User: The target is the CRAL-TRIO domain of human Rho GTPase-activating protein 1: PYYDIARHQIVEVAGDDKYGRKIIVFSACRMPPSHQLDHSKLLGYLKHTLDQYVESDYTLLYLHHGLTSDNKPSLSWLRDAYREFDRKYKKNIKALYIVHPTMFIKTLLILFKPLISFKFGQKIFYVNYLSELSEHVKLEQLGIPRQVLKYDDFLK

The starting design is a 75-residue minibinder: MTPFEQAVALGLELGRRQAREAAAEGAKELFEAILKDSIFSSLRMHTYLKRLGLDDDESKQRIFDIVLAQVRREQ

In silico complex, binder last:
């Protein structure tokens, strides 16, 4: 049903964090060039994955490294994804970790801040080095792409 | 100078001009907002302030005022 999206391993369930909350990992570097990916189907797959966990507390981990102009979704897709997130999925999210944030994503978040509820905004955290997550998750369970691990080592 | 070194020198000249223009132009409010968010949305800073009992808005603002002043001096 979603094999053509799932095979890229863009979205993965990575077990529980140290508080017993499901971890869902989104890896930007695993997104193929935009013309090779059906983004409407990607949104459907995200919703399918999250629907299994939305009724309990959960954590989102967004690995930002590797997002480029070639593979980034459209602004209209981001609006639609946020609208679906706001409608159903934000109630039980306990943290959104944005790993290796760029100035672009920080600027984007500031510009869209009026659209983000205050309570949800307080759950968004920037993670500069993967080691900062160790108090909250076992890093080895996350299946972090080698590209992201290498980038994290380069930053140190 | 080699052609490669000349290209690097030009790149530095253009990059420094862009940085000065951005700082001078009226991106000031946006810069301050991004800086404040970068500091206080940092997981490391958030965790540290909770441990110290300094996670209230007044403490964060006092910290930010000091940091902003220092960052401006270093530019």
């Amino acid at each position: 049903p979603y094999y053509d999206i799932a095979r890229h391993q863009i979205v993965e369930v990575a077990g529980d964090d140290k508080y017993g909350r499901k971890i869902i990992v989104f890896s930007a570097c695993r997104m193929p060039p935009s013309h090779q990916l059906d983004h409407s189907k990607l949104l459907g797959y995200l919703k399918h994955t999250l629907d299994q966990y939305v009724e309990s507390d959960y954590t989102l981990l967004y690995l930002h490294h590797g997002l480029t102009s070639d593979n980034k979704p459209s602004l209209s897709w981001l609006r639609d994804a946020y609208r679906e997130f706001d409608r159903k999925y934000k109630k039980n999210i306990k943290a959104l970790y944005i790993v290796h944030p760029t100035m672009f994503i920080k600027t984007l978040l500031i510009l869209f801040k009026p659209l983000i509820s205050f309570k949800f905004g307080q759950k968004i955290f920037y993670v500069n080095y993967l080691s900062e997550l160790s108090e909250h998750v076992k890093l080895e369970q996350l299946g972090i792409p080698r590209q992201v691990l290498k980038y994290d080592d380069f930053l140190k | 100078m080699t052609p490669f070194e000349q290209a690097v020198a030009l790149g530095l000249e253009l990059g420094r001009r862009q940085a000065r223009e951005a700082a001078a132009e009226g991106a000031k409010e946006l810069f301050e907002a991004i800086l404040k968010d970068s500091i206080f949305s940092s997981l490391r800073m958030h965790t540290y302030l909770k441990r110290l009992g300094l996670d209230d808005d007044e403490s964060k603002q006092r910290i930010f005022d000091i940091v902003l002043a220092q960052v401006r001096r270093e530019q």

Where do they meet?

Expert: Binder helix 2 lies against the target's helical residues M103, K106, T107 and I110 and reaches Y126 on a strand. Binder helix 3 meets target strand residues Y97, F125 and V127, along with nearby E132, E135 and H136. All structures and binding effects here are model predictions, so experiments might show something different.

User: Call the best design so far the template. Binder R44, in helix 3, rests against target E132. Is R44H predicted to engage the target more strongly?

Expert: No, far less strongly. The mutant has no reliable placement on the target. Histidine may fit poorly here, but the contacts do not explain so large a drop.

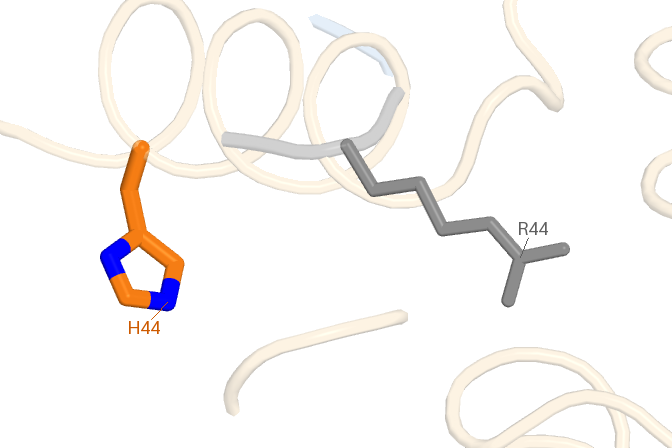
R44H with the old binder overlaid on the new, the old side chain in gray, the new in orange and target residues, in views that include them, in blue. Only one of the repeated predictions is pictured each time, with dashes for its possible hydrogen bonds; the text goes by what most predictions agree on, which may be fewer bonds.

User: Binder R51, in helix 3, forms a salt bridge with target E135. True or false: R51K is expected to outperform the template.

Expert: False, the two tie in predicted binding. Lysine keeps the bridge, which suggests that either positive side chain serves.

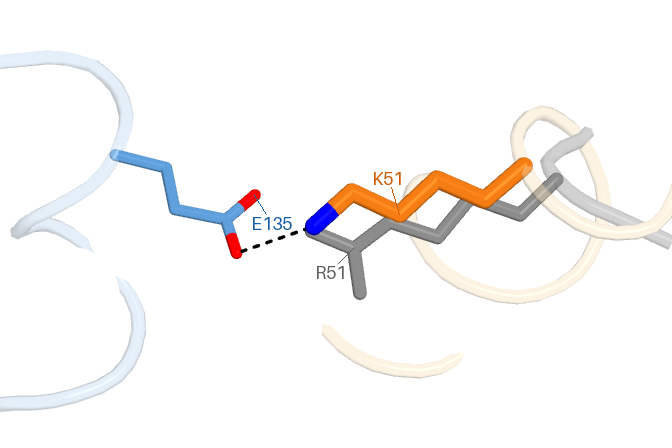
R51K beside target E135.

User: In binder helix 2, D37 touches target I110 and hydrogen-bonds to Y126. In helix 3, L43 sits among target Y97, F125, V127 and H136, while T47 grazes target E135 and H136. Which way does affinity move with D37F, L43R and T47L?

Expert: Sharply downward, in the prediction, with no dependable bound arrangement. Putting a charge in leucine's largely hydrophobic surroundings is a plausible cause, though the edits are not separated.

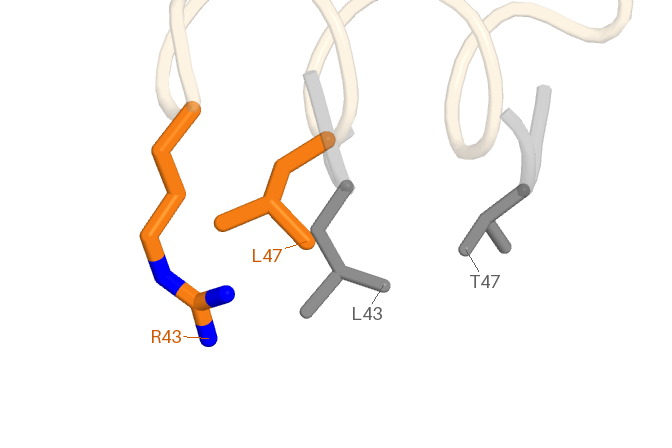
L43R and T47L, with the old binder superimposed on the new.

User: Binder S42, in the loop between helices 2 and 3, only brushes target Y126. Is S42W predicted to be an improvement?

Expert: No, a large step backward, and how the mutant docks is unclear. Tryptophan may be too bulky for a turn whose flanking residues both bond to the backbone of target Y126.

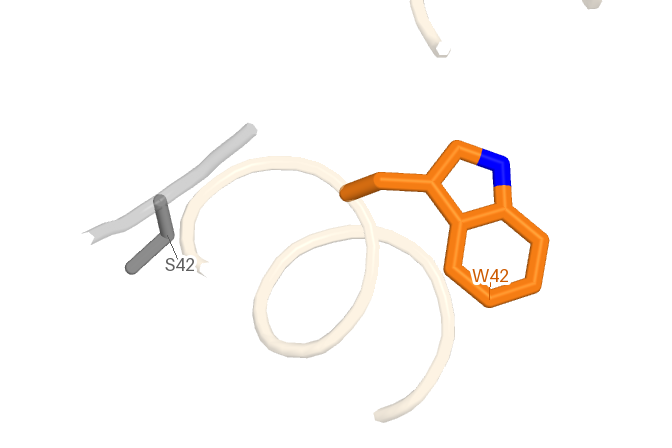
S42W, with the old binder laid over the new.

User: Those flanking binder residues are S41, which also leans on target Y126, and L43. Should S41G with L43A engage the target more strongly?

Expert: No, less strongly in the model, which settles on no clear complex. Glycine may loosen the end of helix 2, and alanine may leave leucine's space unfilled.

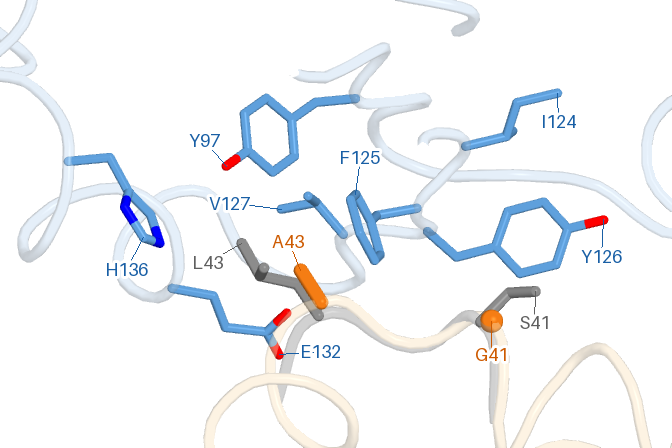
S41G and L43A among target Y97, F125, Y126, V127 and H136.

User: Back to binder D37, which touches target I110 and hydrogen-bonds to Y126. True or false: D37M would outperform the template.

Expert: True, it is predicted to bind slightly better, and it becomes the template. Methionine gives up the hydrogen bond but lies against target L109, I110 and Y126. A flexible nonpolar chain probably suits this greasy patch better than a carboxylate.

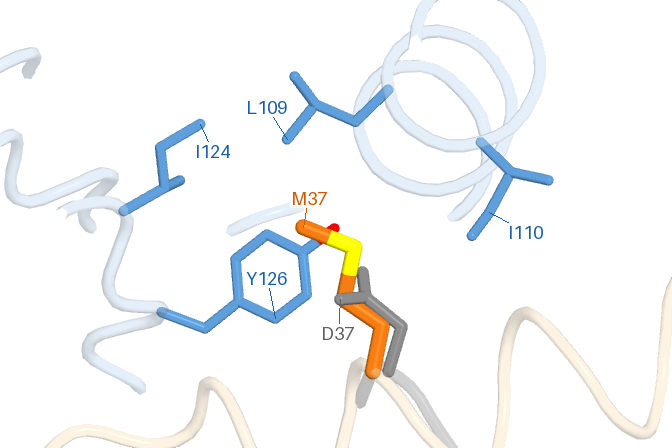
D37M with target L109, I110, I124 and Y126.

User: Binder L43 now nestles among target Y97, F125, V127, L133 and H136. Where does affinity go with L43A alone?

Expert: Predicted affinity goes steeply downward, and the binder has no trustworthy placement. This mutant isolates the leucine side chain. Alanine can make the same backbone hydrogen bond, so the loss likely comes from emptying a hydrophobic pocket.

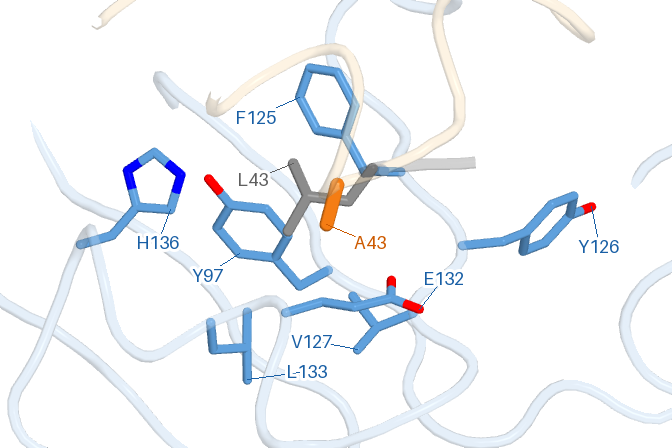
L43A amid target Y97, F125, V127, L133 and H136.

User: In binder helix 2, A33 touches target I110, and M37 covers target L109, I110 and Y126. S59, in helix 4, makes no lasting contact. Do A33R, M37D and S59N improve on the template?

Expert: No, they are computed to be roughly equal. Binder R33 still meets target I110, while D37 bonds to target Y126 and forms a salt bridge with K113. These polar links may offset methionine's lost packing. The template keeps M37.

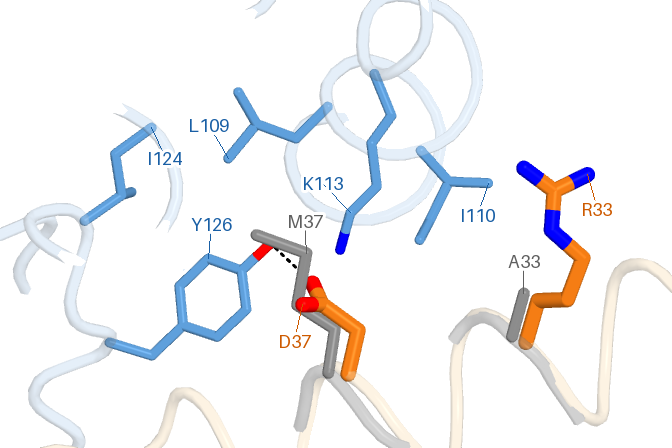
M37D and A33R near target L109, I110, K113 and Y126.

User: Binder S38, in helix 2, hydrogen-bonds to target K106. Will S38R engage the target more strongly?

Expert: No, far less strongly by prediction, and no convincing complex emerges. Arginine probably crowds a spot that fits serine, and it brings a positive charge toward the lysine.

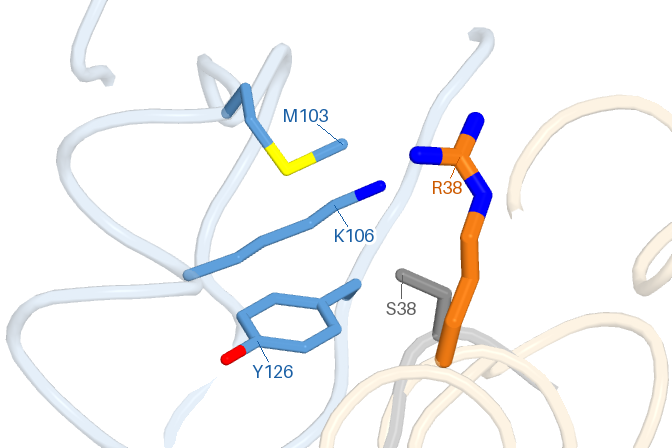
S38R with target M103, K106 and Y126.

User: In binder helix 1, L14 grazes target N128 and Q18 hydrogen-bonds to target K106. Binder loop residue L30 skims target T107 and L111. True or false: L14Q, Q18T and L30I would beat the template.

Expert: False, the prediction is a tie. Binder Q14 bonds to target N128 and I30 settles on target T107, but T18 loses the bond to target K106. Gains and losses may cancel.

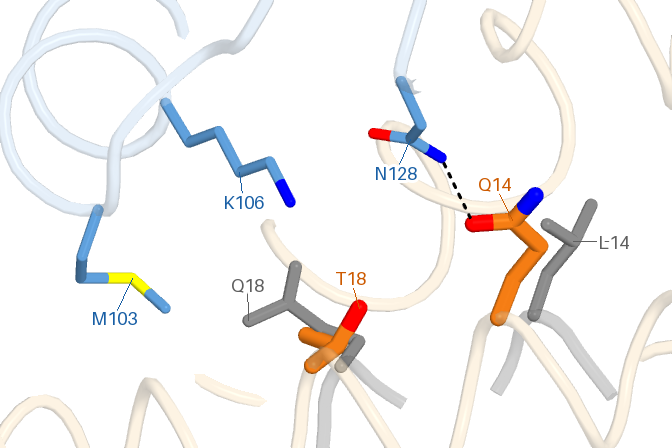
Q18T and L14Q near target M103, K106 and N128.

User: Binder loop residue A27 scarcely reaches target M103, S41 pairs with target Y126, and H46, in helix 3, rests on target F125. Which way does affinity move with A27M, S41N and H46R?

Expert: Slightly upward in the model, making this mutant the template. Binder M27 lies against target M103 and T107. N41 keeps the backbone pairing and adds hydrogen bonds to the backbone of target G121 and I124. R46 stays on target F125 and bonds to the backbone of Q122. The longer polar side chains seem to reach exposed backbone around the strand, though no single edit can take the credit.

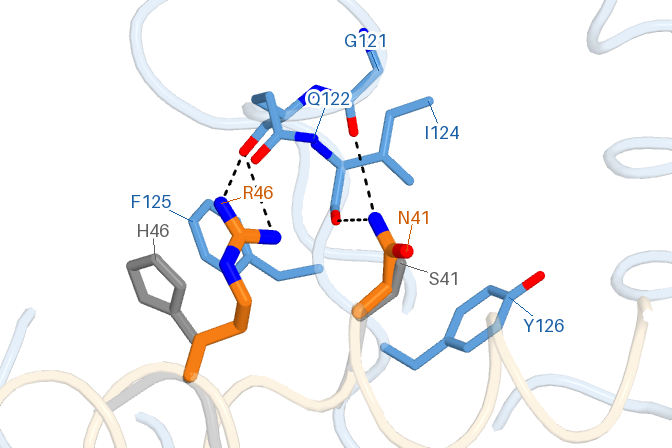
S41N and H46R alongside target G121, Q122, I124, F125 and Y126.

User: Binder K50, in helix 3, has no consistent target partner. Is K50A predicted to be an improvement?

Expert: No, it is roughly equal. Alanine finds no partner either, so the lysine appears dispensable.

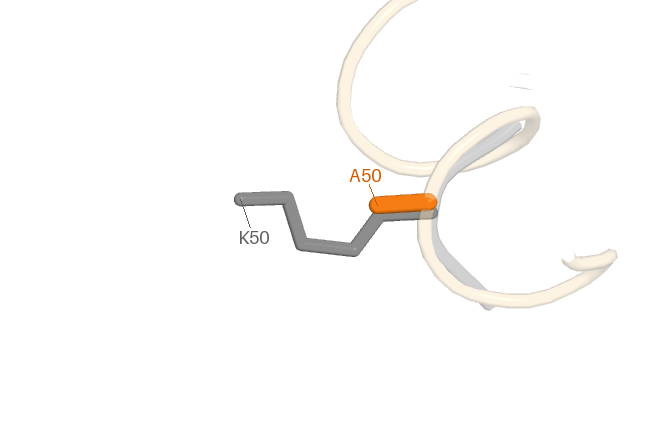
A close view of K50A.

User: Binder E13, in helix 1, makes no stable contact, and A33 touches target I110. Will E13R with A33D engage the target more strongly?

Expert: Yes, more strongly by prediction, and both edits enter the template. Binder R13 still lacks a partner and D33 still touches target I110. Elsewhere, binder L30 gains contact with target I110, while M27 leaves target T107. These shifts do not clearly explain the gain, and either edit could be responsible.

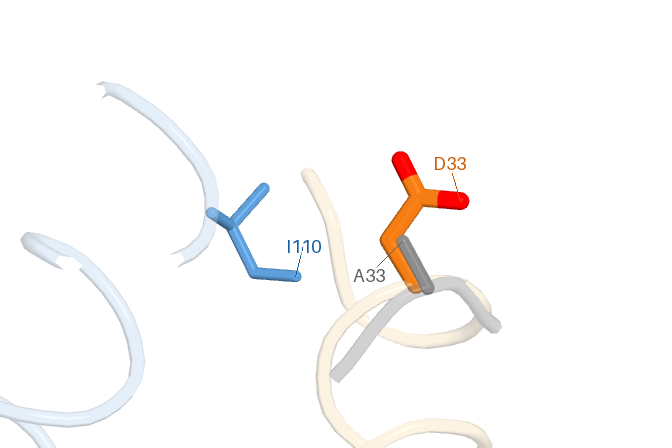
A33D beside target I110.

User: In binder helix 1, Q18 bonds to target K106 and E25 leans on target M103, while S59 in helix 4 has no regular partner. True or false: Q18M, E25D and S59N would outperform the template.

Expert: False, the mutant probably underperforms in predicted binding. Binder M18 trades the hydrogen bond for contact with target M103, and neither D25 nor N59 holds on to the target. The lost bond or the shorter reach at position 25 could be the cost.

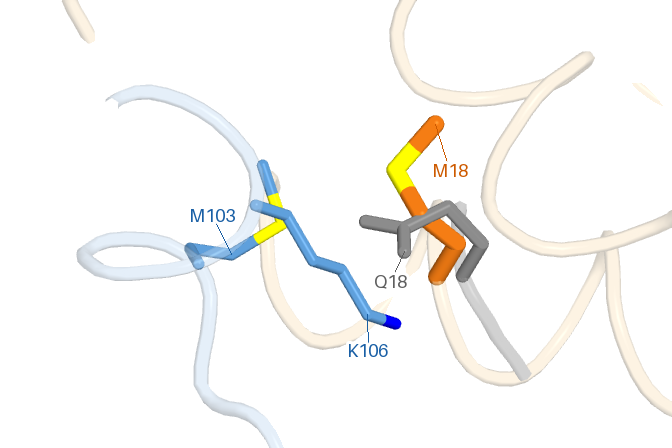
Q18M with target M103 and K106.

User: Binder L43 fills its pocket around target Y97, F125 and V127, and R51 bridges to target E135. Where does affinity go with L43M and R51I?

Expert: Downward, as modelled. Binder M43 keeps most pocket contacts but misses target H136, and I51 cannot form the salt bridge. Since lysine is tolerated at 51, losing the charge is a reasonable suspect, although methionine's different shape may also matter.

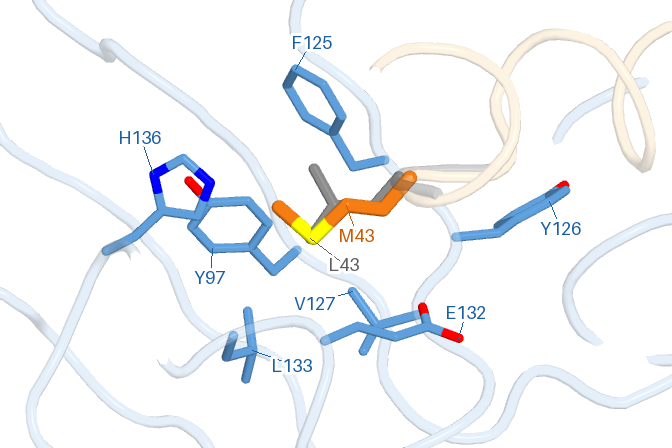
L43M among target Y97, F125, V127, L133 and H136.

User: In binder helix 1, E21 touches target M103 and forms a salt bridge with K106, while A22 brushes target M103. I34, in helix 2, meets target K106 and T107. Are E21I, A22V and I34V an improvement?

Expert: No, predicted binding is about equal. Binder I21 loses the bridge, but V22 rests on target M103, and V34 on target M103 and I110. The rearranged nonpolar contacts may compensate.

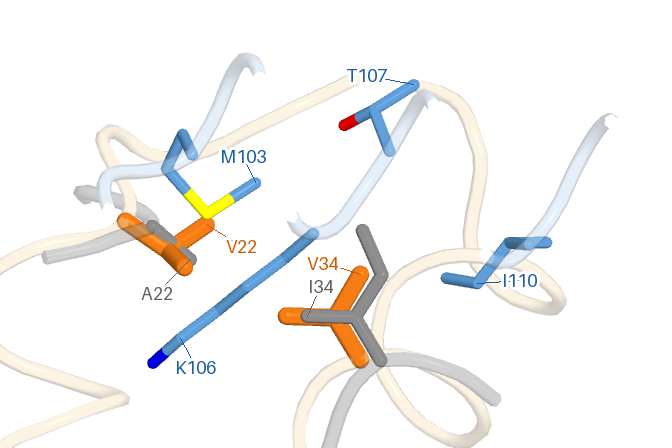
I34V and A22V near target M103, K106, T107 and I110.

User: Binder M27 touches target M103, R44 touches target E132, and F64, in helix 4, has no persistent contact. Will M27L, R44S and F64W engage the target more strongly?

Expert: No, about as strongly in the prediction. Neither L27 nor W64 keeps hold of the target, while binder S44 still meets target E132. Arginine thus seems unnecessary at 44, at least in this mutant, and lost charge alone is a poor explanation for R44H.

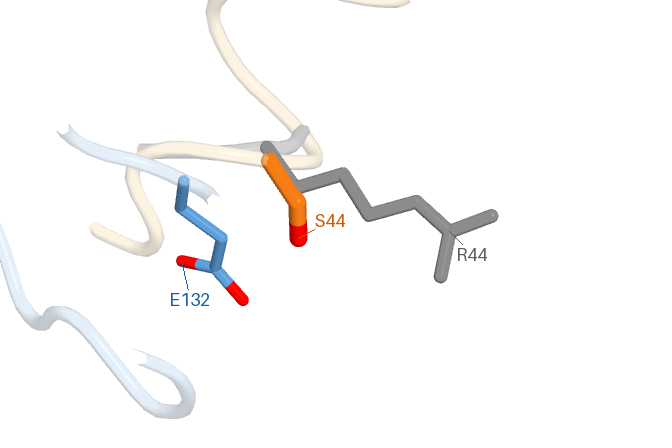
R44S beside target E132.

User: Binder R72, in helix 4, has no lasting contact with the target. True or false: R72K would outperform the template.

Expert: False, they are expected to tie. Lysine keeps the charge and likewise stays out of the interface, which probably explains it.

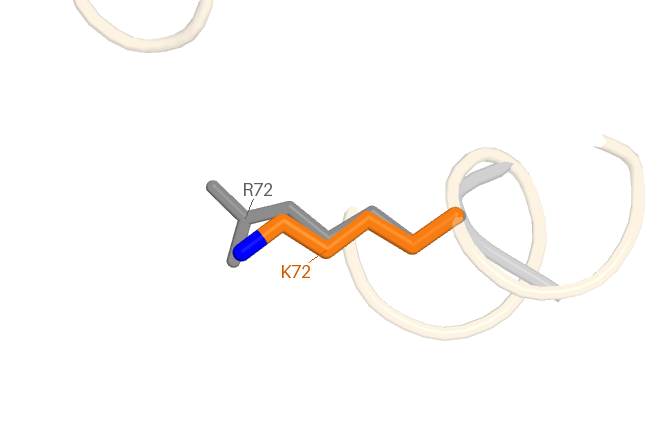
A close view of R72K.

User: Binder R17, in helix 1, lies against target N128 and hydrogen-bonds to Y129. Which way does affinity move with R17T?

Expert: Nowhere; predicted affinity stays put. Threonine keeps neither contact, suggesting that they add little, perhaps because water competes for these polar groups.

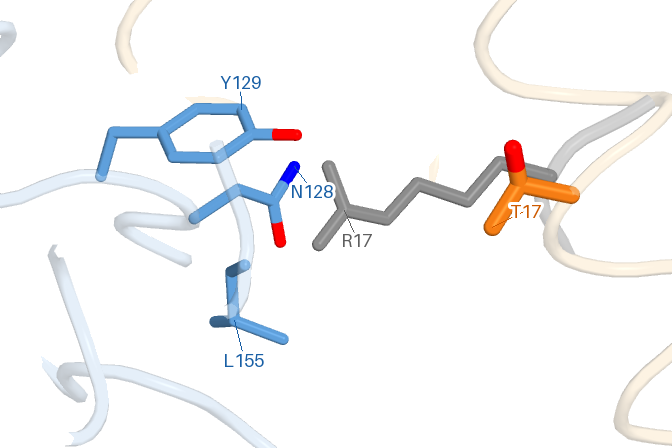
R17T with target N128, Y129 and L155.

User: Which design is best overall?

Expert: The template carrying E13R, A27M, A33D, D37M, S41N and H46R: MTPFEQAVALGLRLGRRQAREAAAEGMKELFEDILKMSIFNSLRMRTYLKRLGLDDDESKQRIFDIVLAQVRREQ

It is predicted to bind far better than the starting design, with moderate confidence in the modelled interface.

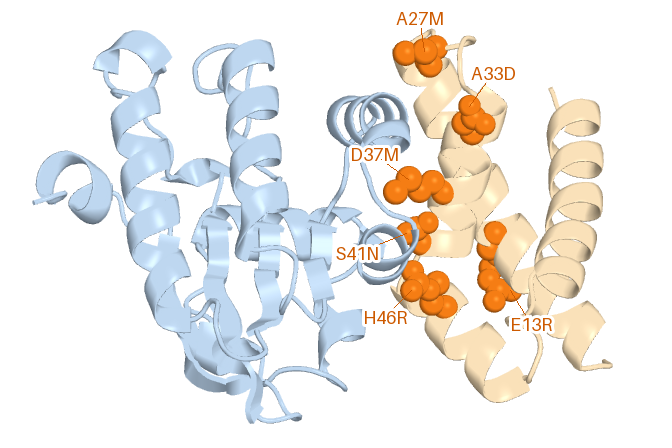
The final complex, with the target in pale blue, the binder in pale orange and side chains that differ from the start as orange spheres.

User: What does this target want from a binder?

Expert: The predictions favor a hydrophobic anchor beside a hydrogen-bonded strand edge. Binder position 43 does best with leucine, in the pocket lined by target Y97, F125, V127, L133 and H136, while the backbone at binder 41 and 43 pairs with target Y126. Binder N41 and R46 extend the bonding to target G121, Q122 and I124, and are slightly favored as a group with M27 on target M103.

Along the target helix, the predictions slightly prefer methionine at binder 37, against target L109 and I110, and favor keeping the small serine at 38 by target K106. Binder R13 and D33 are favored as a pair, for unclear reasons. A positive residue at binder 51, facing target E135, seems worth retaining, whereas 17, 50 and 72 tolerate the edits tried.

The predictions argue against shrinking binder L43 to alanine and probably against giving it a charge. They also disfavor arginine at 38, tryptophan in the turn at 42 and histidine at 44.